# Side-chain swaps in a minibinder against ribosomal protein bS20

The target is small ribosomal subunit protein bS20 from Wolinella succinogenes.

Target sequence: MANHKSAEKRIRQTLKRTERNRYYRTRIKNITKAVKEAVASNDATKAEEALKVANKDLHKFVSKGILPKNTAARKVSRLHASVKKLSAQIA

Starting binder sequence: SEEFDRIFDALDDLEEAVHAAIKDMKHQVRRMGREGEISPEEAGRILASLSRILRDFRERLEVIRQGVREAEAAQ

The predicted pose of the binder on its target:
């Protein structure tokens, strides 16, 4: 009886963890996609705004323990480089 | 380039997936130790091994990232 209740709790916790991980993975993809789409449209203002949001949100995920610090830094760095390249081409 | 961005994104996704899997395994090992399914000493050894696997994997990913960066710079 105790093992049955413990097993049910473990299943629910696993499903909850799996759904949360999928949610944040999708969030990270959408955040980076917004920056890349703004750069592809040659809209430097929109790209800069999207980059600010990406920087803020990705580091928020770091503080929540969802995303490793170095991963967030690498993602922001590459997005920043693409936005900087666009701004230089338009200027 | 877009191709290199995809490679870096794929490496980051792989790292996250492995980290999540290791984290789940550690959670289960800790539970097994608390519930007496394994000894505290055995739990400790397994947890240390899982941490070492993750560290070694991350070190290998950095070697791969450096190689990809060098290939990108050579274009």
């Amino acid at each position: 009886m105790a093992n049955h209740k413990s097993a049910e709790k473990r299943i629910r916790q696993t499903l909850k963890r799996t759904e949360r991980n999928r949610y944040y993975r999708t969030r990270i993809k959408n955040i980076t996609k917004a920056v890349k789409e703004a750069v592809a449209s040659n809209d430097a203002t929109k790209a800069e705004e999207a980059l600010k949001v990406a920087n803020k949100d990705l580091h928020k995920f770091v503080s929540k323990g969802i995303l490793p610090k170095n991963t967030a830094a690498r993602k922001v760095s590459r997005l920043h480089a693409s936005v900087k390249k666009l701004s230089a081409q338009i200027a | 380039s877009e191709e290199f961005d995809r490679i870096f994104d794929a490496l980051d996704d792989l790292e996250e997936a492995v980290h999540a899997a290791i984290k789940d395994m550690k959670h289960q090992v800790r539970r097994m130790g608390r519930e007496g399914e394994i000894s505290p000493e055995e739990a400790g050894r397994i947890l240390a091994s899982l941490s070492r696997i993750l560290r070694d994997f991350r070190e290998r990913l950095e070697v791969i990232r450096q190689g990809v960066r060098e290939a990108e710079a050579a274009q």

All structures and outcomes described here are computed predictions, and none has been measured in an experiment.

## 1. Ala20Leu

Ala20Leu, in the binder's first helix, is predicted to strengthen binding relative to the starting design. Alanine has no lasting contact with the target, whereas leucine reaches target Asn21, Arg25 and Ile66. Nearby, binder Glu15 gains a hydrogen bond to target Thr71, and binder Glu16 settles against target Ile28 and Leu67. The larger nonpolar side chain probably fills space that alanine leaves empty. This candidate becomes the incumbent, the design on which further swaps are made.

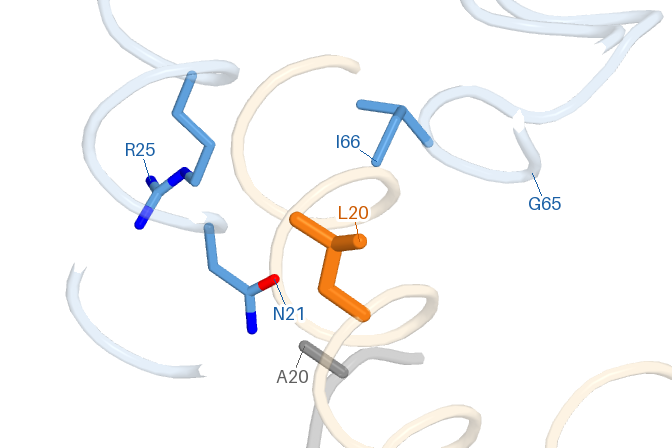
Ala20Leu beside target Asn21, Arg25, Gly65 and Ile66, with the old side chain in gray, the new one in orange and target residues in blue. Throughout, dashed lines are the polar contacts of just the one model drawn; only those that persist from model to model count as bonds in the text.

## 2. Lys23Asp

With Lys23Asp, predicted affinity decreases sharply. The first-helix lysine only grazes target Lys64, Gly65 and Ile66, yet the aspartate candidate cannot be placed reliably on the target. Such light contacts do not explain so large a loss. The incumbent keeps Lys23.

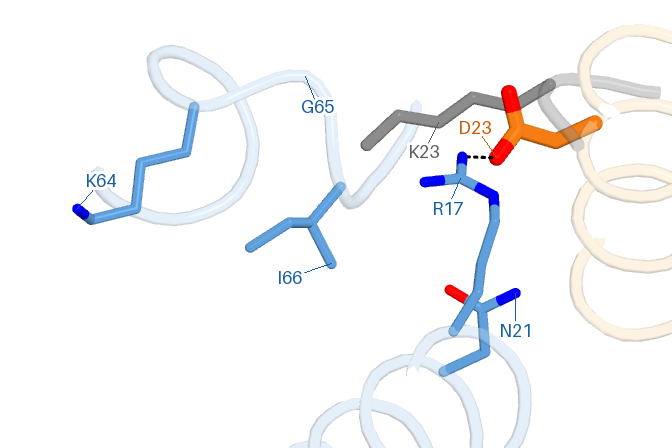
Lys23Asp with target Arg17, Asn21, Lys64, Gly65 and Ile66.

## 3. Gln28Asn + Arg31Glu

The first-helix pair Gln28Asn + Arg31Glu outperforms the incumbent in silico by a wide margin. Binder Arg31 lies against target Arg10, bringing like charges together, while its glutamate replacement has no persistent contact. Binder Asn28 brushes target Thr14, where glutamine has no regular partner, and binder Met32 now rests against target Arg10.

Relief of charge repulsion plausibly lets this end of the helix sit better, although neither swap is tested alone and the credit cannot be divided. Both are carried forward.

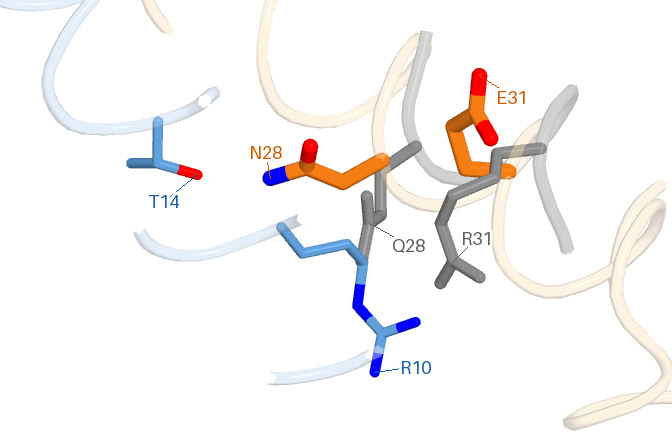
Gln28Asn + Arg31Glu with target Arg10 and Thr14.

## 4. Asp13Tyr

Asp13Tyr is expected to reduce affinity greatly. In the incumbent, this first-helix aspartate forms salt bridges with target Arg25 and Lys29. The tyrosine candidate yields no trustworthy bound arrangement, so its contacts are unknown. A neutral ring cannot replace those charge pairs, and its bulk may also be hard to accommodate. The binder retains Asp13.

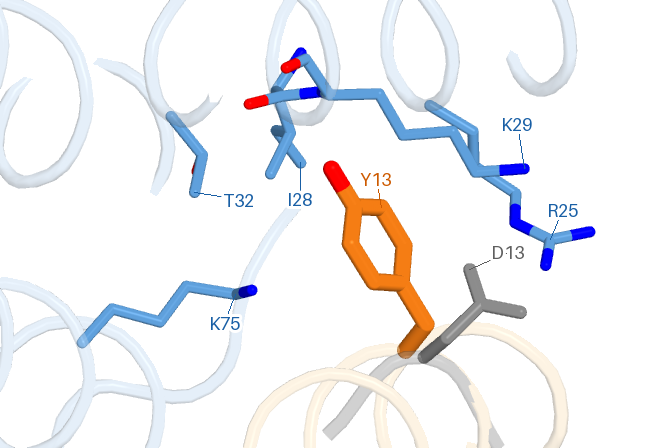
Asp13Tyr, laid onto the earlier design's pose, with target Arg25, Ile28, Lys29, Thr32 and Lys75.

## 5. Asp9Ile

The Asp9Ile candidate underperforms the incumbent in silico. The first-helix aspartate forms a salt bridge with target Lys36, which isoleucine merely skims. Neighboring contacts shift too: binder Asp13 trades its bridges to target Arg25 and Lys29 for one to Lys75, and binder Asp12 stops packing against that lysine. Binder Asn28 gains a hydrogen bond to target Thr14, but this apparently cannot offset the disturbed charge network. The swap is dropped.

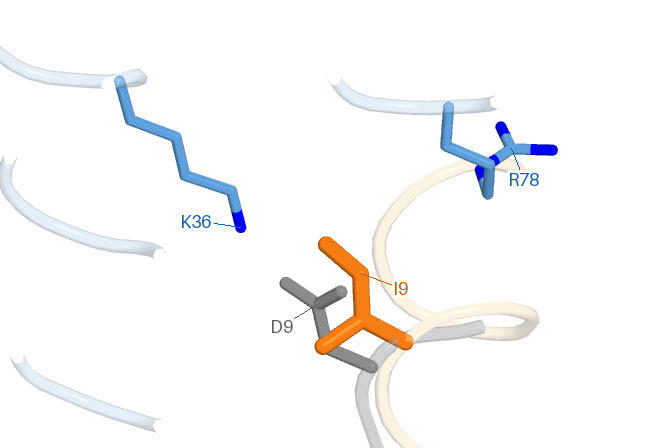
Asp9Ile with target Lys36 and Arg78.

## 6. His27Arg

Predicted binding is essentially unchanged by His27Arg. The first-helix histidine lies against target Arg17 and hydrogen-bonds to it. Arginine preserves the packing but loses the hydrogen bond and brings a positive charge close, while binder Glu31 gains a salt bridge to the same target residue. These effects may roughly cancel. The incumbent stands.

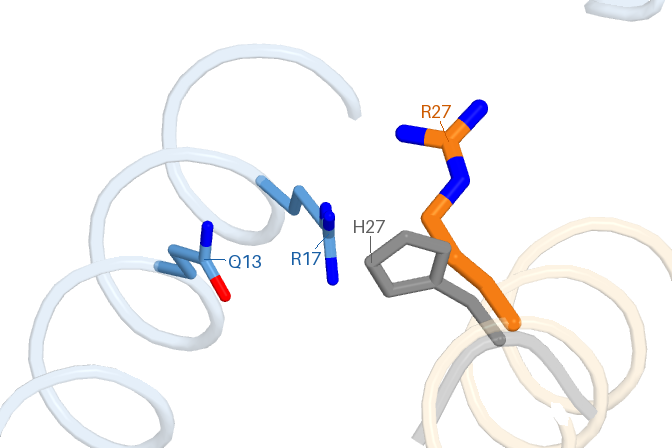
His27Arg with target Gln13 and Arg17.

## 7. Glu16Ile

With Glu16Ile, predicted affinity increases markedly. The first-helix glutamate sits against target Ile28, Leu67 and Thr71 and forms a salt bridge with Lys75. Isoleucine keeps the same packing partners, and binder Asp9 picks up a bridge to target Lys75. Binder Asp13 gains packing against target Lys29, and binder Glu15 takes over from Asp12 in resting against target Thr71. An approach between like charges, binder Lys23 and target Arg20, also disappears.

This largely nonpolar patch probably suits a branched hydrocarbon better than a carboxylate, which is costly to strip of water. A salt bridge can be worth giving up, especially when another acid can serve its partner. This candidate is the new incumbent.

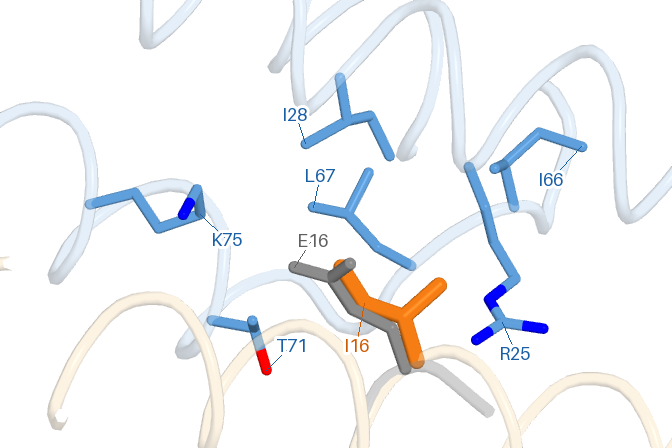
Glu16Ile with target Arg25, Ile28, Ile66, Leu67, Thr71 and Lys75.

## 8. Glu31Gln + Met32Thr

Together, Glu31Gln + Met32Thr are predicted to weaken binding severely. Binder position 31 merely exchanges a glancing contact with target Arg10 for one with Gln13. Next to it in the first helix, methionine lies against target Arg10, but the shorter threonine finds no stable partner.

Binder Asn28 loses its contacts with target Arg10 and Thr14, and Glu37 in the binder's loop loses its salt bridge to target Arg10. Binder Arg58 also moves up against the like-charged target Arg74. A loosened hold around target Arg10 is a likely cause, though neither swap can be blamed individually. Neither is kept.

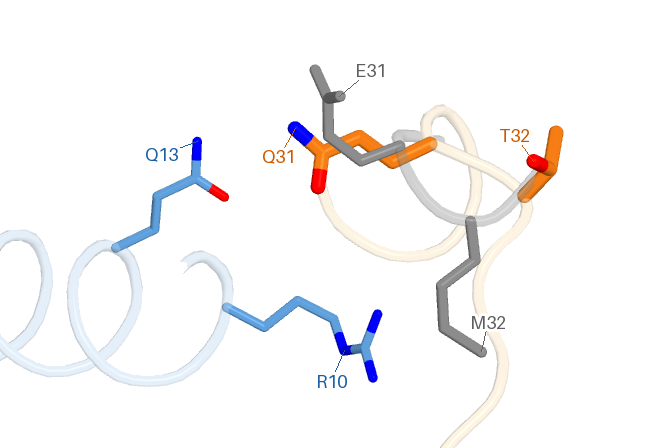
Glu31Gln + Met32Thr with target Arg10 and Gln13.

## 9. Asp24Asn + Arg65Trp

Asp24Asn + Arg65Trp performs about as well as the incumbent in silico. In the binder's first helix, Asp24 rests against target Arg17 and hydrogen-bonds to Asn21; asparagine keeps the packing and moves its hydrogen bond to Arg17. In the binder's second helix, tryptophan removes a positive charge beside target Arg74 and lies against both Arg74 and Arg78. The rearranged contacts bring no clear net benefit, and the incumbent remains.

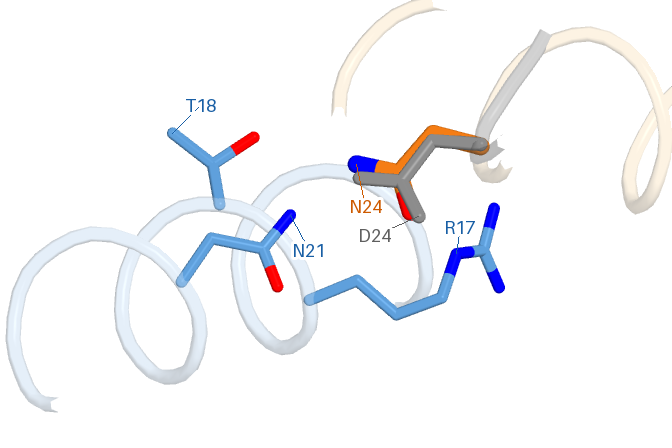
Asp24Asn with target Arg17, Thr18 and Asn21.

## 10. Glu35Lys

Glu35Lys leaves predicted affinity about where it is. Late in the binder's first helix, a salt bridge with target Arg10 gives way to neighboring positive charges, and binder Asn28 loses its contacts with target Arg10 and Thr14. These changes suggest a penalty, so the contacts do not explain the result. The swap is not adopted.

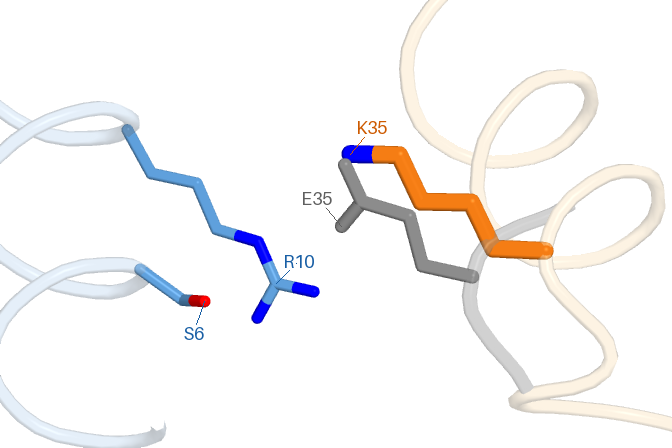
Glu35Lys with target Ser6 and Arg10.

## 11. Arg6Gln

Arg6Gln is expected to have little effect on affinity. Early in the binder's first helix, both side chains make only marginal contact with target Lys36. The position is probably too peripheral for this loss of charge to matter, and the incumbent keeps its arginine.

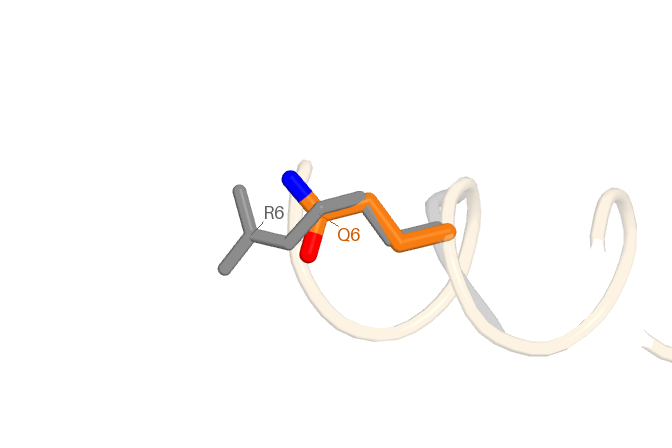
Arg6Gln, with no target residue close enough to be drawn.

## 12. Arg6Gln + Arg58Ala

With Arg6Gln + Arg58Ala, predicted binding is roughly unchanged. Binder position 6 again only skims target Lys36. In the second helix, alanine gives up the arginine's packing against target Pro68, and binder Asn28 loses its hydrogen bond to target Thr14. Since Arg6Gln alone is also neutral, those lost contacts seem to contribute little. Both swaps are set aside.

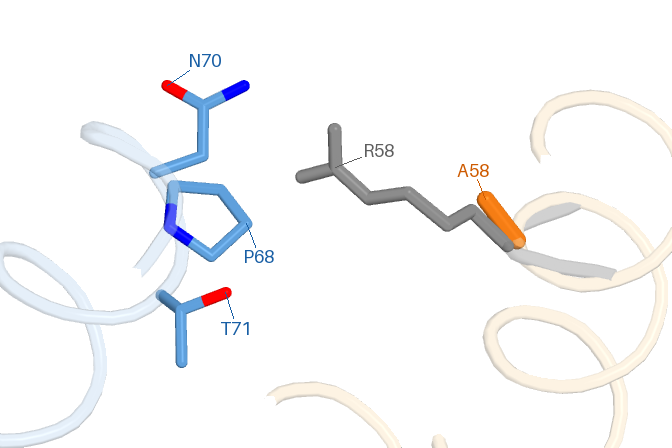
Arg58Ala with target Pro68, Asn70 and Thr71.

## 13. Met32Glu

Met32Glu substantially underperforms the incumbent in silico. Methionine's packing against target Arg10 is replaced by a salt bridge, and binder Asn28 no longer rests against that arginine. Farther away, binder Asp5 loses its bridge to target Arg78, binder Ile16 loses its packing with target Thr71, and binder Arg58 approaches the positive target Arg74.

The long, nonpolar methionine probably supports the helix's placement in a way that a charge pair cannot. This reading also fits the candidate containing Met32Thr. Methionine stays.

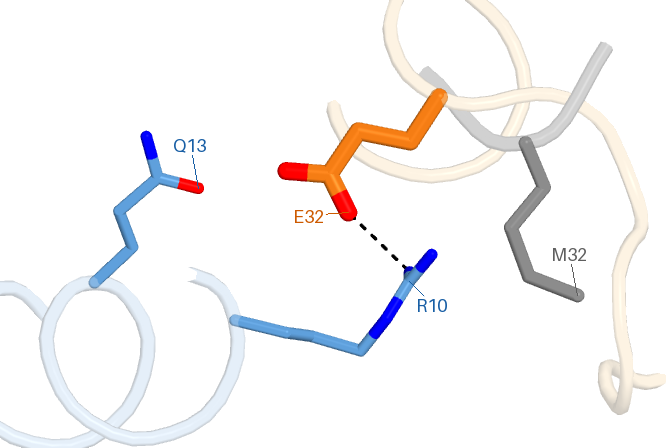
Met32Glu with target Arg10 and Gln13.

## 14. Arg65Trp

On its own, Arg65Trp is predicted to leave binding much the same. The second-helix arginine lies against target Arg74 despite their matching charges, while the neutral ring spans target Arg74 and Arg78. Neither the broader contact nor the removed charge appears to count for much here. The result also suggests that Asp24Asn was close to neutral in the earlier pair. The incumbent is retained.

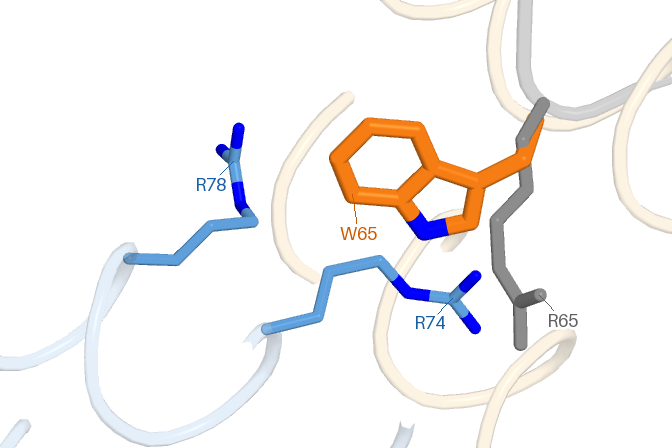
Arg65Trp with target Arg74 and Arg78.

## 15. Glu35Gln

Predicted affinity holds about level with Glu35Gln. The salt bridge to target Arg10 becomes a hydrogen bond, binder Asn28 loses its packing against that arginine, and binder Arg58 gains a hydrogen bond to target Asn70. Negative, neutral and positive side chains all fare alike at binder position 35, perhaps because surrounding water screens the charge. The incumbent keeps glutamate.

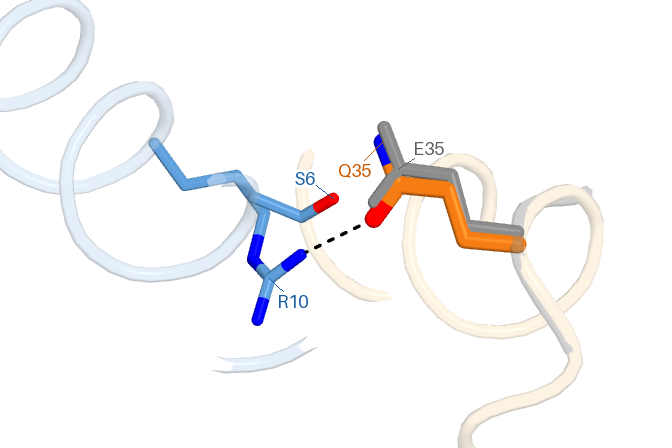
Glu35Gln with target Ser6 and Arg10.

## 16. Asp12Lys

Under Asp12Lys, predicted binding is greatly reduced. The first-helix aspartate forms salt bridges with target Arg74 and Lys75. Lysine still lies against target Lys75, but forfeits the bridges and puts a positive charge near Arg74. Binder His19 also loses its packing against target Leu67. Turning attraction into repulsion within the interface is the likely cause, and the swap is rejected.

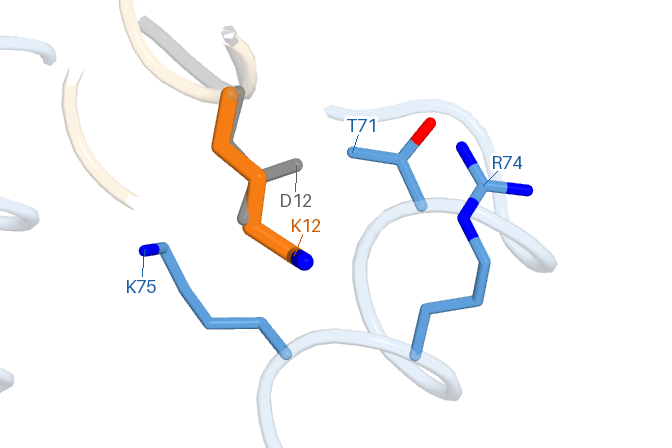
Asp12Lys with target Thr71, Arg74 and Lys75.

## The resulting design

The best design overall is candidate 7, which carries Glu16Ile + Ala20Leu + Gln28Asn + Arg31Glu. It far outperforms the starting design in silico, and its interface is predicted with confidence.

Final binder sequence: SEEFDRIFDALDDLEIAVHLAIKDMKHNVREMGREGEISPEEAGRILASLSRILRDFRERLEVIRQGVREAEAAQ

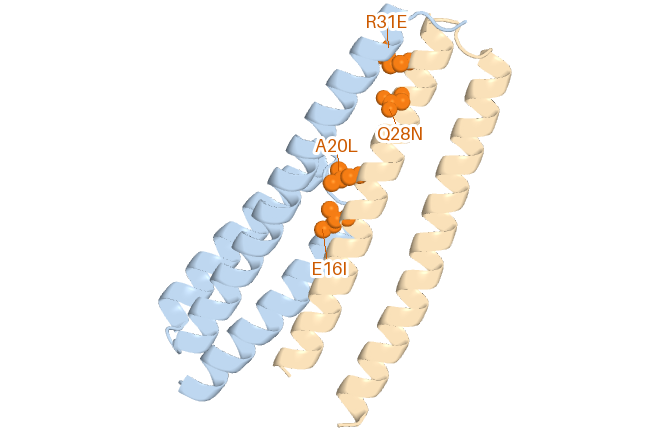
The whole final complex, with the target in pale blue, the binder in pale orange and the side chains that differ from the start as orange spheres.

## What this target wants from a binder

The predictions favor a first helix that combines nonpolar side chains with well-placed acids. Binder Ile16 covers target Ile28, Leu67 and Thr71, while binder Leu20 reaches target Asn21, Arg25 and Ile66. Beside them, binder Asp9, Asp12 and Asp13 pair with the target's basic Arg25, Lys29, Lys36, Arg74 and Lys75. Near target Arg10, the favored binder combination is Met32 with Asn28 and Glu31. Binder Lys23 is also strongly preferred to aspartate, for reasons the contacts leave unclear.

The predictions argue against removing the acids at binder positions 9, 12 and 13, placing glutamate at 16, leaving only alanine at 20, or exchanging the packing at 32 for a salt bridge. Arginine at 31 is suspect as well, though that evidence comes from a paired swap. Binder positions 6, 24, 27, 35, 58 and 65 tolerate the swaps tried without clear predicted gain. Although this target surface is rich in positive charge, the predictions favor negative charge only at particular sites, with nonpolar packing at binder positions 16, 20 and 32.